A tryptophan sits at the heart of this site, on a helix flanked by a second helix and the edge of a sheet. It belongs to the target, the ribonuclease P protein subunit p14-like from Diadema, and facing it is a 75-residue helical minibinder. All structures here are computed, and each outcome comes from comparing predicted interfaces, with nothing measured.

Target sequence: MVVVLMMDKNPKYDEESSWRRKGNTEYMYMDISLEFEGTPPEIEDAVFKYILTLALRQLHGDIGAAMTLDLLRYQPDDLRAILRFHHSGLVKLWSALTMYGYYNDRRCVFIVHKVSPHLSSLAVDSRQGVLELLSGCG

Starting binder: DPEEEPIERLKAFFSNFKRLPGSEDPKLFREALQILIEYPDSEEIRRIFRRFIAQFPDSSQPRIRNLRQLLDYLQ

Predicted starting complex, target first:
Amino acid sequence: MVVVLMMDKNPKYDEESSWRRKGNTEYMYMDISLEFEGTPPEIEDAVFKYILTLALRQLHGDIGAAMTLDLLRYQPDDLRAILRFHHSGLVKLWSALTMYGYYNDRRCVFIVHKVSPHLSSLAVDSRQGVLELLSGCG
Amino acid sequence: DPEEEPIERLKAFFSNFKRLPGSEDPKLFREALQILIEYPDSEEIRRIFRRFIAQFPDSSQPRIRNLRQLLDYLQ
């Protein structure tokens, strides 16, 4: 919780990354959720980010797990998050999320809902097309 | 021909891989994904991955869905 709150309360990042630099193509954004078999556990934002690190470590080792992930939005009721990361880490992150299958002996799976170089694309889709995000992608 | 050797490796990988990605040999699957990363504009490499996906009749499986989403993004 503290780490995610510090990320949420990092106005330098919000002010600098979105508008100051020409071409924000160096970052990618991913809308994901974590689904569990059976009743989903309660997972705080800090634990959700820890699970992402476990997924990266499982496939890529401790060094590979060191990639920077920003948890921009986390909805604990749906275990749904928006991540920001450098575009060069896209397949590293995606492959780790796809291969991850268990947390605390409970079967689970990450769902990738949308990937975009633009955060506004994710926000527009979620406001108007919640059904579209759930039913289709790409 | 810089794509010939990676394409041959992918074909060999998928001819020996009979289950969902990561279920038996995560090292080989990681190697195949690295090829996809290194040649993101290759239509032939994407087509090889799509043929692999087509072997799984239940397209609602999350891992297959995640891989399909990545391929659609890279298109």
């Amino acid at each position: 919780m503290v780490v995610v709150l510090m990320m949420d309360k990092n106005p330098k990042y919000d002010e600098e990354s979105s508008w100051r630099r020409k071409g924000n193509t160096e970052y990618m954004y991913m809308d994901i959720s974590l689904e569990f078999e059976g009743t989903p556990p309660e997972i705080e934002d800090a634990v959700f980010k820890y699970i992402l690190t476990l997924a990266l470590r499982q496939l890529h080792g401790d060094i590979g797990a060191a990639m920077t992930l920003d948890l921009l939005r986390y909805q604990p009721d749906d275990l749904r998050a928006i991540l920001r990361f450098h575009h060069s880490g896209l397949v590293k992150l995606w492959s780790a999320l796809t291969m991850y299958g268990y947390y605390n002996d409970r079967r689970c799976v990450f769902i990738v809902h949308k990937v975009s170089p633009h955060l506004s694309s994710l926000a527009v889709d979620s406001r108007q097309g919640v059904l579209e995000l759930l039913s289709g992608c790409g | 021909d810089p794509e010939e050797e990676p394409i041959e490796r992918l074909k060999a990988f998928f001819s020996n891989f009979k289950r969902l990605p990561g279920s038996e040999d995560p090292k080989l699957f990681r190697e195949a994904l690295q090829i996809l990363i290194e040649y993101p504009d290759s239509e032939e490499i994407r087509r090889i991955f799509r043929r692999f996906i087509a072997q799984f009749p239940d397209s609602s499986q999350p891992r297959i869905r995640n891989l399909r989403q990545l391929l659609d993004y890279l298109q």

At the start, binder helix 2 lies against target Leu59, His60 and the helix bearing the tryptophan, Trp94. Binder helix 4 covers Trp94 and reaches the strand running from Val109 to Val115. Each variant is made from the best design so far, called the parent, and compared with it.

## Positions 21, 70 and 73

True or false: Pro21Leu+Leu70Pro+Tyr73Phe is predicted to bind less tightly than the parent?

True, and the variant cannot be placed reliably on the target. In the parent, Leu70 rests on target Val91 and Trp94, Tyr73 meets Met28, Leu90 and Val115, and Pro21 has no lasting contact. Proline inside helix 4 probably disrupts its backbone, though the mutations are not separated here.

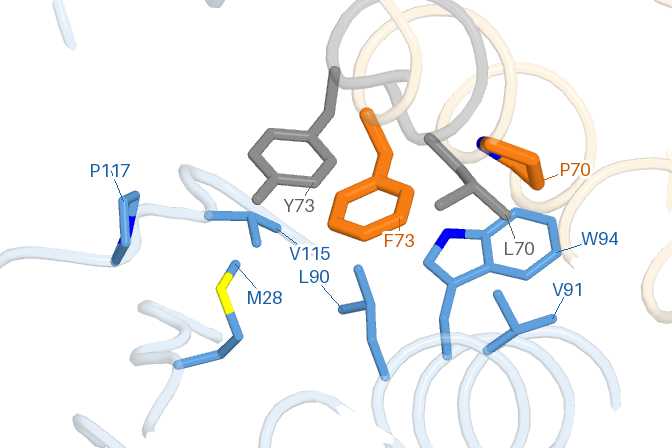
Tyr73Phe and Leu70Pro laid onto the parent's pose near target Met28, Val91 and Trp94, with old side chains gray, new ones orange and target residues blue. Each close-up shows one of several predicted models, with close polar atoms joined by dashes; the discussion ignores those that don't recur across predictions.

## Position 69

What is the call on Gln69Trp: keep, cut or indifferent?

Cut, as predicted binding worsens. Gln69 only grazes the target strand from Val112 to Val115, and with tryptophan no dependable arrangement emerges. The rigid indole may be too bulky for this spot.

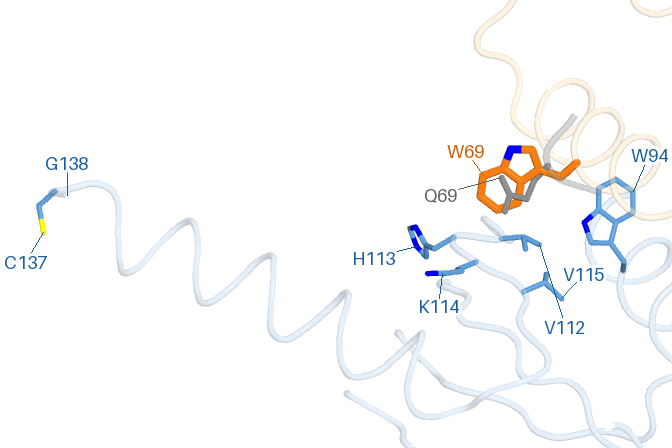
Gln69Trp beside target Trp94 and Val112 to Val115.

## Positions 33, 63 and 65

Is Leu33Ala+Arg63Tyr+Arg65Ala likely to harm binding?

Yes, it is predicted to, and the binder's placement becomes uncertain. The parent's Leu33 lies on target Trp94 and Ser95, Arg63 hydrogen-bonds to the backbone of Thr98 and Met99, and Arg65 skims Ile111. Losing both nonpolar bulk and arginine's hydrogen-bond donors could explain the result.

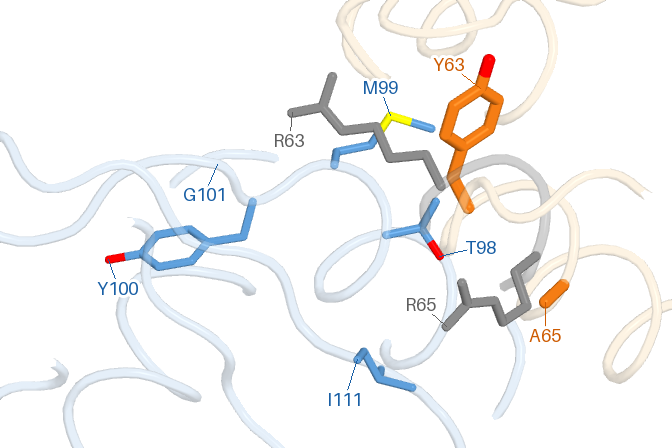
Arg63Tyr and Arg65Ala near target Thr98, Met99 and Ile111.

## Position 73

Does Tyr73Phe favor or disfavor complex formation?

It is predicted to favor it, and this variant becomes the parent. The ring keeps target Leu90 and Val115 and trades Met28 for Trp94. Elsewhere, binder Ile37 gains contact with target Lys92, Gln69 with Trp94, and Leu74 with Val91. This nonpolar patch seems to prefer a ring with no hydroxyl to bury.

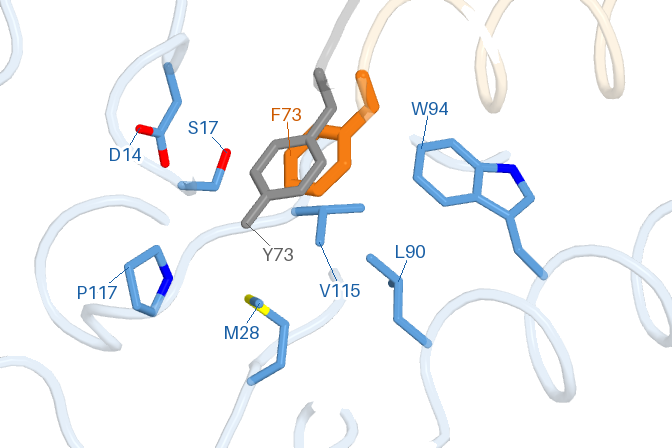
Tyr73Phe among target Met28, Leu90, Trp94 and Val115.

## Positions 30, 34 and 74

Should Arg30Phe+Gln34Glu+Leu74Lys bind worse than the parent?

Yes, it is expected to. The binder shifts, losing the hydrogen bonds from Arg30 to the backbone of target Leu59 and from Gln34 to His60. Lys74 also gives up leucine's contact with target Val91, a poor partner for a charge. Any of these losses could contribute.

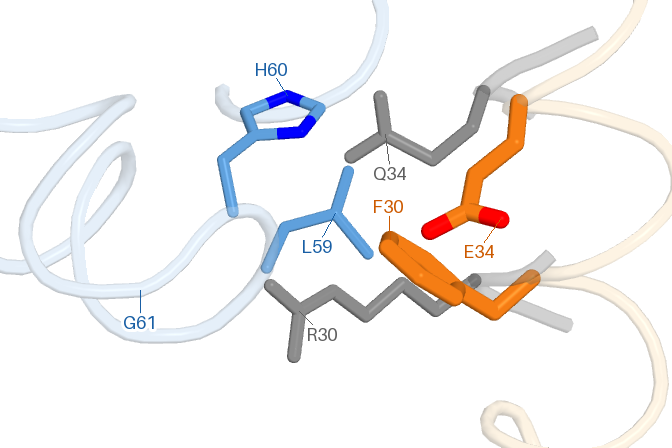
Arg30Phe and Gln34Glu near target Leu59, His60 and Gly61.

## Positions 34, 36 and 41

True or false: Gln34Met+Leu36Val+Asp41His loosens predicted binding?

True. Met34 exchanges a hydrogen bond to target His60 for contact with Leu59, the shorter Val36 no longer reaches Val91, and loop position 41 stays free. The shifted binder gains backbone hydrogen bonds through Arg63 but loses packing at Leu33, Ile37 and Leu70, which may outweigh them.

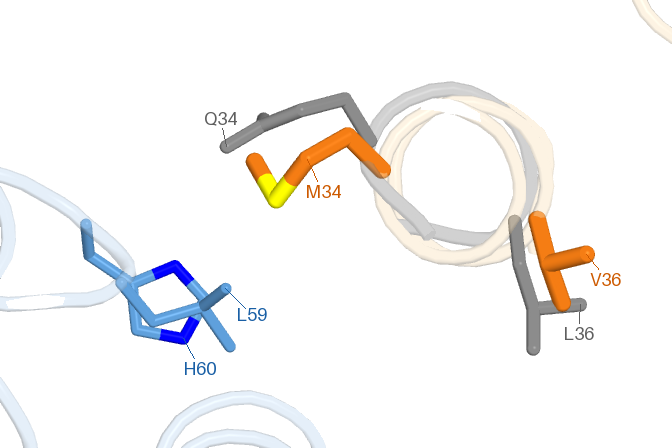
Gln34Met and Leu36Val near target Leu59 and His60, with the parent laid onto the new pose.

## Positions 34, 43 and 69

Keep, cut or indifferent: where does Gln34Ala+Glu43Pro+Gln69Met fall?

Keep; modelled binding improves, and all three mutations pass into the parent. Met69 gives up glutamine's hydrogen bond to the backbone of target Val112 and lies against Trp94 and Val112. As the binder shifts, its Asn66 bonds to that backbone instead. Ala34 drops the bond to target His60, and Pro43 is off the interface. Flexible methionine may fit where tryptophan did not, though its share is not isolated.

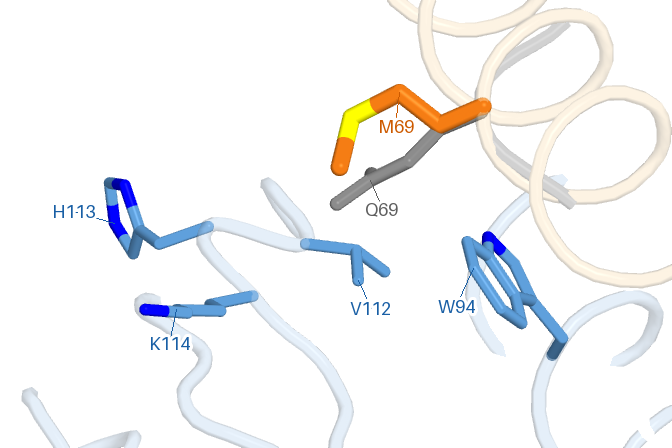
Gln69Met beside target Trp94 and Val112, with the previous parent laid onto the new pose.

## Positions 33, 36 and 41

Is Leu33Phe+Leu36Met+Asp41Gly likely to hurt binding?

No, a large benefit is predicted, making this the new parent. Phe33 keeps target Leu59 and Ser95 and adds Met99, Met36 holds Val91, and Gly41 sheds faint contacts with Ser17 and Trp19. The binder resettles, bringing Pro26 onto target Leu59, Arg30 onto His60, and Arg63 into a hydrogen bond with the Tyr100 backbone. The larger ring plausibly fills the space between the target helices better, but its companions may also help.

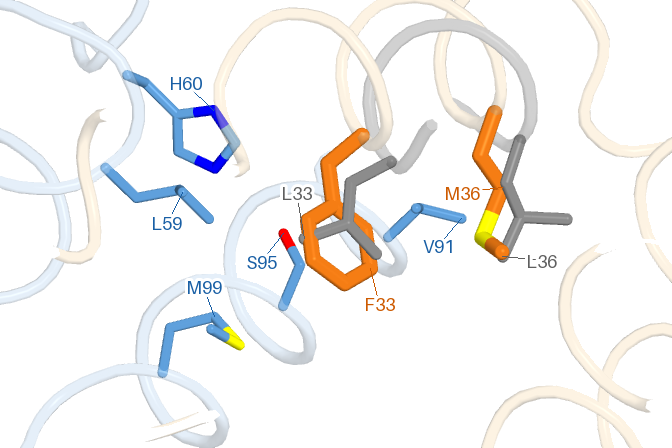
Leu33Phe and Leu36Met against target Leu59, Val91, Ser95 and Met99.

## Positions 26, 27 and 38

Is complex formation favored or disfavored by Pro26Val+Lys27Pro+Glu38Asp?

Neither, by prediction, so the parent stays. Val26 covers target Gln58, Leu59 and Met99 as proline does, Pro27 loses only a glancing touch on Gln58, and Asp38 has no partner. Binder Arg63 lets go of target Cys108 and Val109 while Ser23 gains Gly101, with little apparent net effect.

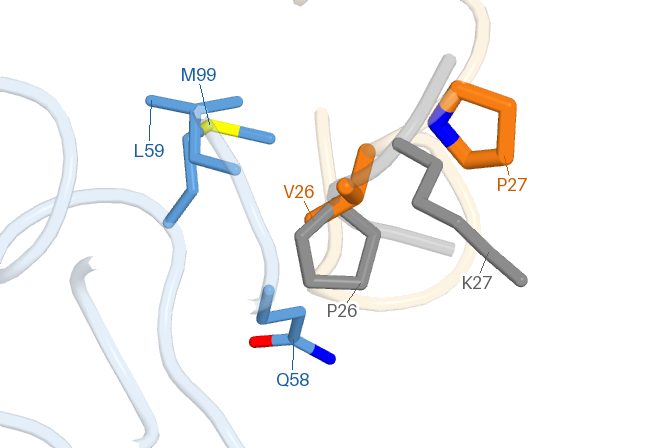
Pro26Val and Lys27Pro near target Gln58, Leu59 and Met99.

## Positions 29, 63 and 67

Would Phe29Leu+Arg63Lys+Leu67Glu bind worse than the parent?

Yes, far worse in the prediction, with no trustworthy placement. The parent's Arg63 hydrogen-bonds to the target backbone at Thr98, Tyr100 and Cys108, a spread that lysine's lone amine is unlikely to span. Shrinking Phe29 against target Met99, and putting a charge where Leu67 brushes Thr98, may add to the cost.

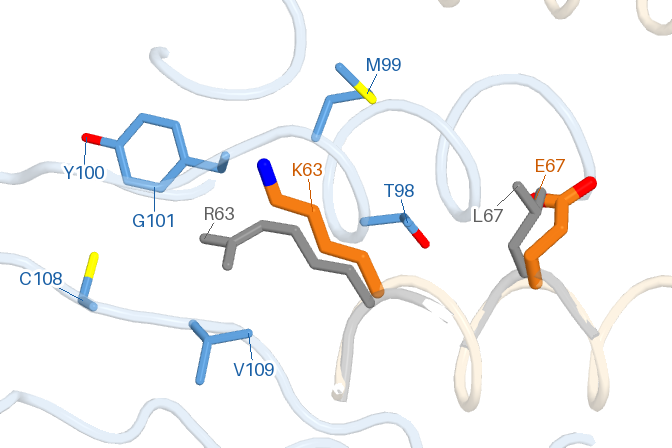
Arg63Lys and Leu67Glu near target Thr98, Tyr100 and Cys108.

## Positions 29, 63 and 70

True or false: Phe29Leu+Arg63Leu+Leu70Ile binds less tightly in the model?

True, and by a wide margin. Leu29 still meets target Met99, but Ile70 keeps Trp94 without Val91, and Leu63 only skims Thr98 and Met99. A leucine side chain cannot donate arginine's hydrogen bonds, which makes it a likely cause, although binder Pro21, Pro26 and Arg30 lose contacts too.

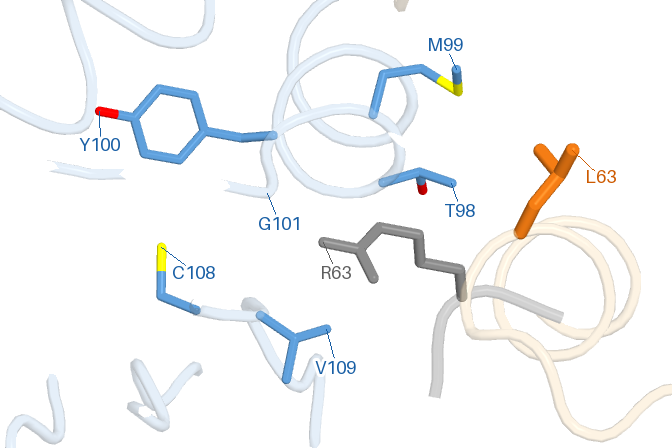
Arg63Leu near target Thr98, Met99, Tyr100 and Cys108.

## Positions 29, 33 and 69

What is the call on Phe29Asn+Phe33Lys+Met69Phe?

Cut; predicted binding falls sharply, and no clear docking remains. Polar side chains replace the rings that cover target Met99 and, for Phe33, Leu59 and Ser95, probably a poor match for that largely nonpolar surface. Phe69 may also be too rigid for methionine's place against target Trp94 and Val112.

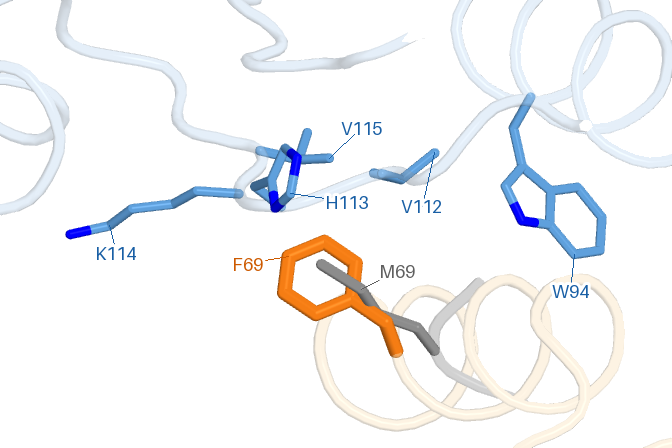
Met69Phe beside target Trp94 and Val112 to Val115.

## Positions 27, 29 and 30

Is Lys27Pro+Phe29Leu+Arg30Val likely to be harmful?

Yes, the predicted harm is large. Val30 still touches target Leu59 but loses His60 and arginine's hydrogen bonds to the Gln58 and Leu59 backbone. Leu29 keeps target Met99, while binder Pro21 and Pro26 lose contacts. Since Lys27Pro appears in an earlier neutral variant, suspicion falls on positions 29 and 30.

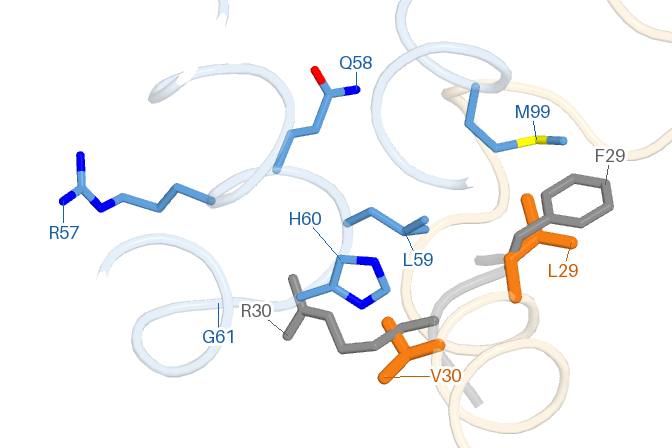
Arg30Val and Phe29Leu near target Gln58, Leu59, His60 and Met99.

## Position 38

Does Glu38Asp favor or disfavor the complex?

Neither; computed binding is about the same, and the parent is retained. This helix 2 position has no stable target contact with either residue, and the shorter side chain keeps the charge.

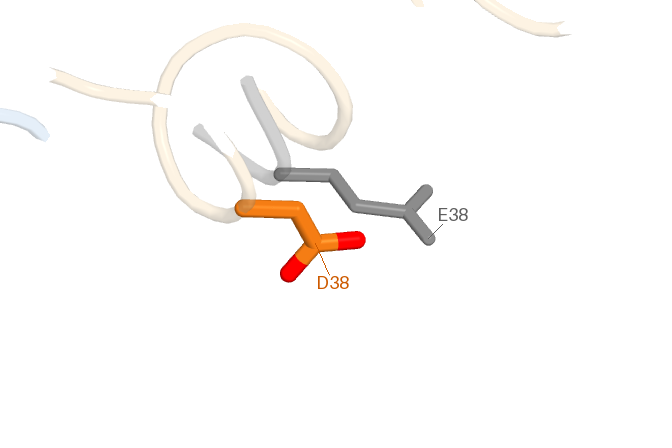
Glu38Asp, with no target residue close enough to draw.

## Positions 33, 62 and 67

Should Phe33Tyr+Pro62Leu+Leu67Lys bind worse than the parent?

Yes, it is expected to bind much worse, and its position on the target is unresolved. Tyr33 may bury a hydroxyl near target Leu59 and Met99. Leu62 replaces a proline seated on target Val109 and Ile111, and Lys67 brings a charge near Thr98, so the blame cannot be assigned.

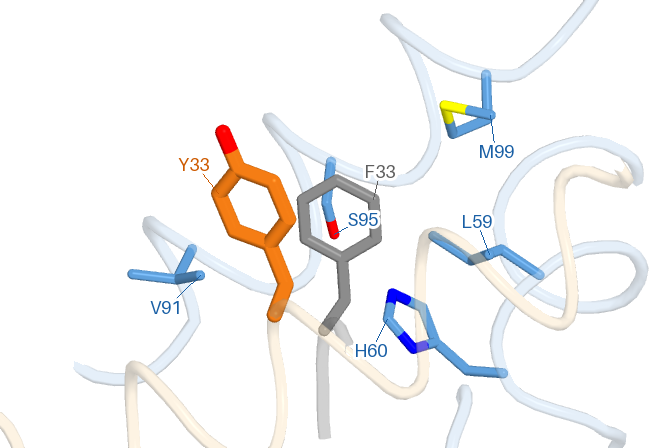
Phe33Tyr laid onto the parent's pose, near target Leu59, Ser95 and Met99.

## Positions 33, 37 and 74

True or false: Phe33Asn+Ile37Ala+Leu74Met weakens predicted binding?

True, and greatly. Asn33 loses target Met99 and hardly reaches Leu59 and Ser95, Ala37 keeps Val91 but loses Lys92, and Met74 merely grazes Val91. Binder Met36 also leaves Val91. Thinner nonpolar cover over the target's central helix is the likely explanation.

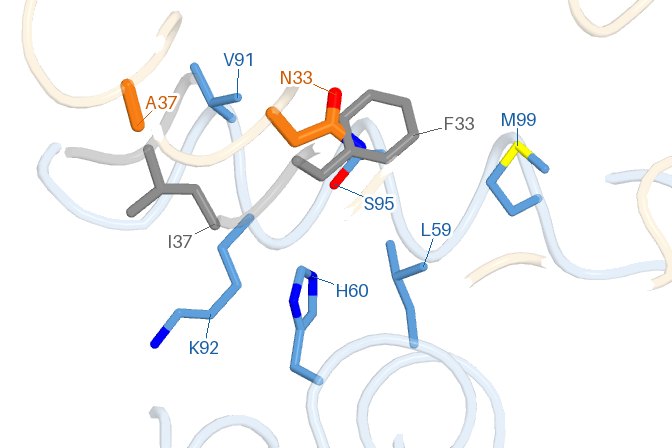
Phe33Asn and Ile37Ala near target Leu59, Val91, Lys92 and Met99.

## Position 51

Keep, cut or indifferent on Arg51Glu?

Indifferent; predicted binding is flat, and the mutation is not carried forward. Neither residue engages the target from this spot on helix 3, which probably explains why even a charge reversal is tolerated.

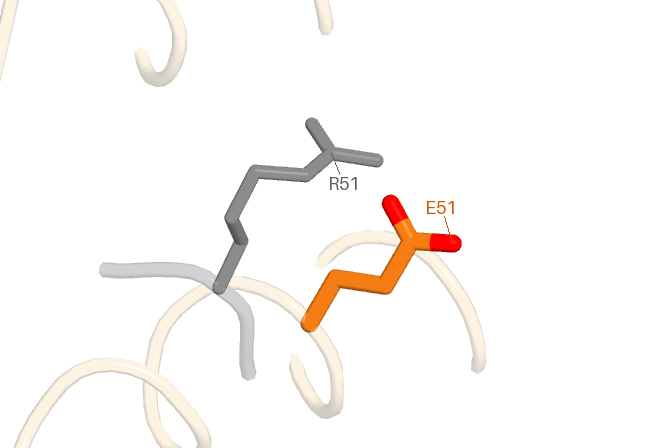
Arg51Glu, with no target residue near enough to show.

## Positions 27, 54 and 70

Is Lys27Glu+Ala54Ser+Leu70Phe likely to damage binding?

Yes, severely, according to the prediction. Glu27 still brushes target Gln58, Ser54 is off the interface, and Phe70 adds Leu90 to Val91 and Trp94, so the local contacts do not explain it. The larger ring may disturb the wider fit: binder Pro26 loses target Leu59, Arg30 loses His60, and Arg63 trades its Cys108 hydrogen bond for one to Met99.

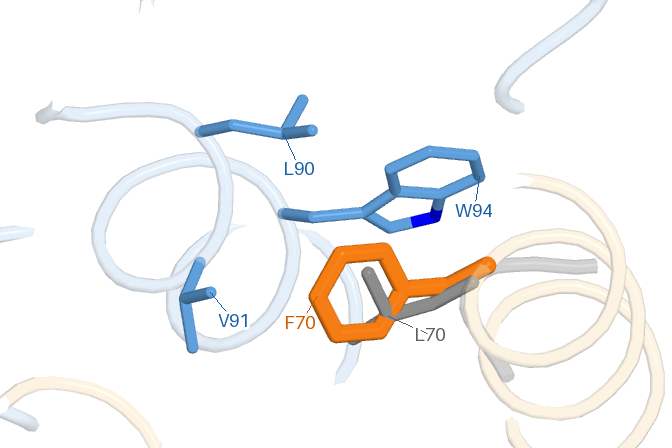
Leu70Phe against target Leu90, Val91 and Trp94.

## Positions 27, 62 and 75

Is the complex favored or disfavored by Lys27Glu+Pro62Ser+Gln75Met?

Disfavored, in the model. Ser62 keeps target Val109 but loses Ile111, while contacts at positions 27 and 75 are unchanged. Binder Ser23 gains contacts as Pro21, Pro26 and Arg63 lose some. Proline's ring may suit the nonpolar strand better, though Lys27Glu, shared with the previous variant, could also contribute.

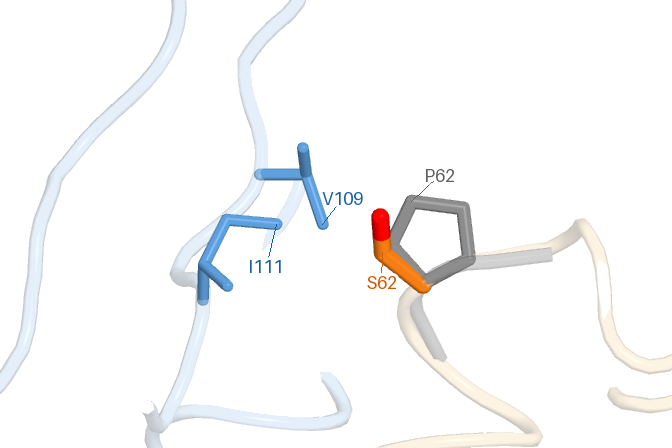
Pro62Ser beside target Val109 and Ile111.

## What does this target want from a binder?

The best design carries Leu33Phe+Gln34Ala+Leu36Met+Asp41Gly+Glu43Pro+Gln69Met+Tyr73Phe. It is predicted to bind far better than the start, with a confidently modelled interface.

Its sequence: DPEEEPIERLKAFFSNFKRLPGSEDPKLFREAFAIMIEYPGSPEIRRIFRRFIAQFPDSSQPRIRNLRMLLDFLQ

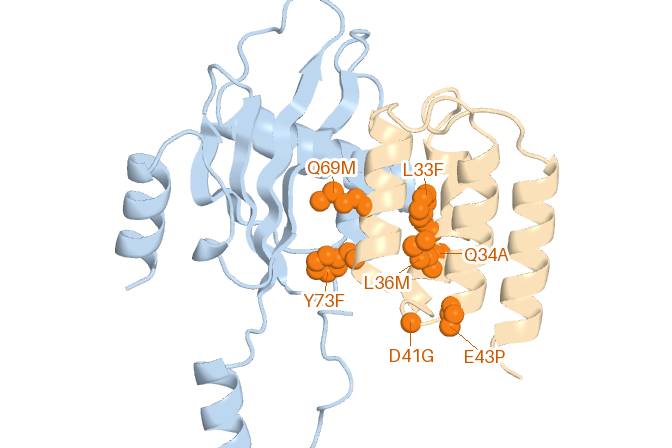
The final complex, with the target pale blue, the binder pale orange and side chains that differ from the start as orange spheres.

The predictions favor close-fitting nonpolar cover over the target helix from Leu90 to Met99. On binder helix 4, that means flexible Met69, Leu70 and aromatic Phe73 around target Trp94, with Leu74 on Val91 and Pro62 on the strand. On helix 2, it means Phe29 and Phe33 over target Met99, with Met36 and Ile37 on Val91. Only Phe73 has its benefit shown in isolation.

They also favor polar side chains that bond to exposed target backbone: binder Arg30 to Gln58 and Leu59, Arg63 to Thr98, Tyr100 and Cys108, and Asn66, which is never varied, to Phe110 and Val112.

Binder positions 38 and 51 tolerate the mutations tried. Mostly on the evidence of combined mutations, the predictions argue against replacing Arg30 or Arg63, small or polar residues at 33, charges at 67 or 74, aromatic rings at 69, and proline, isoleucine or phenylalanine at 70.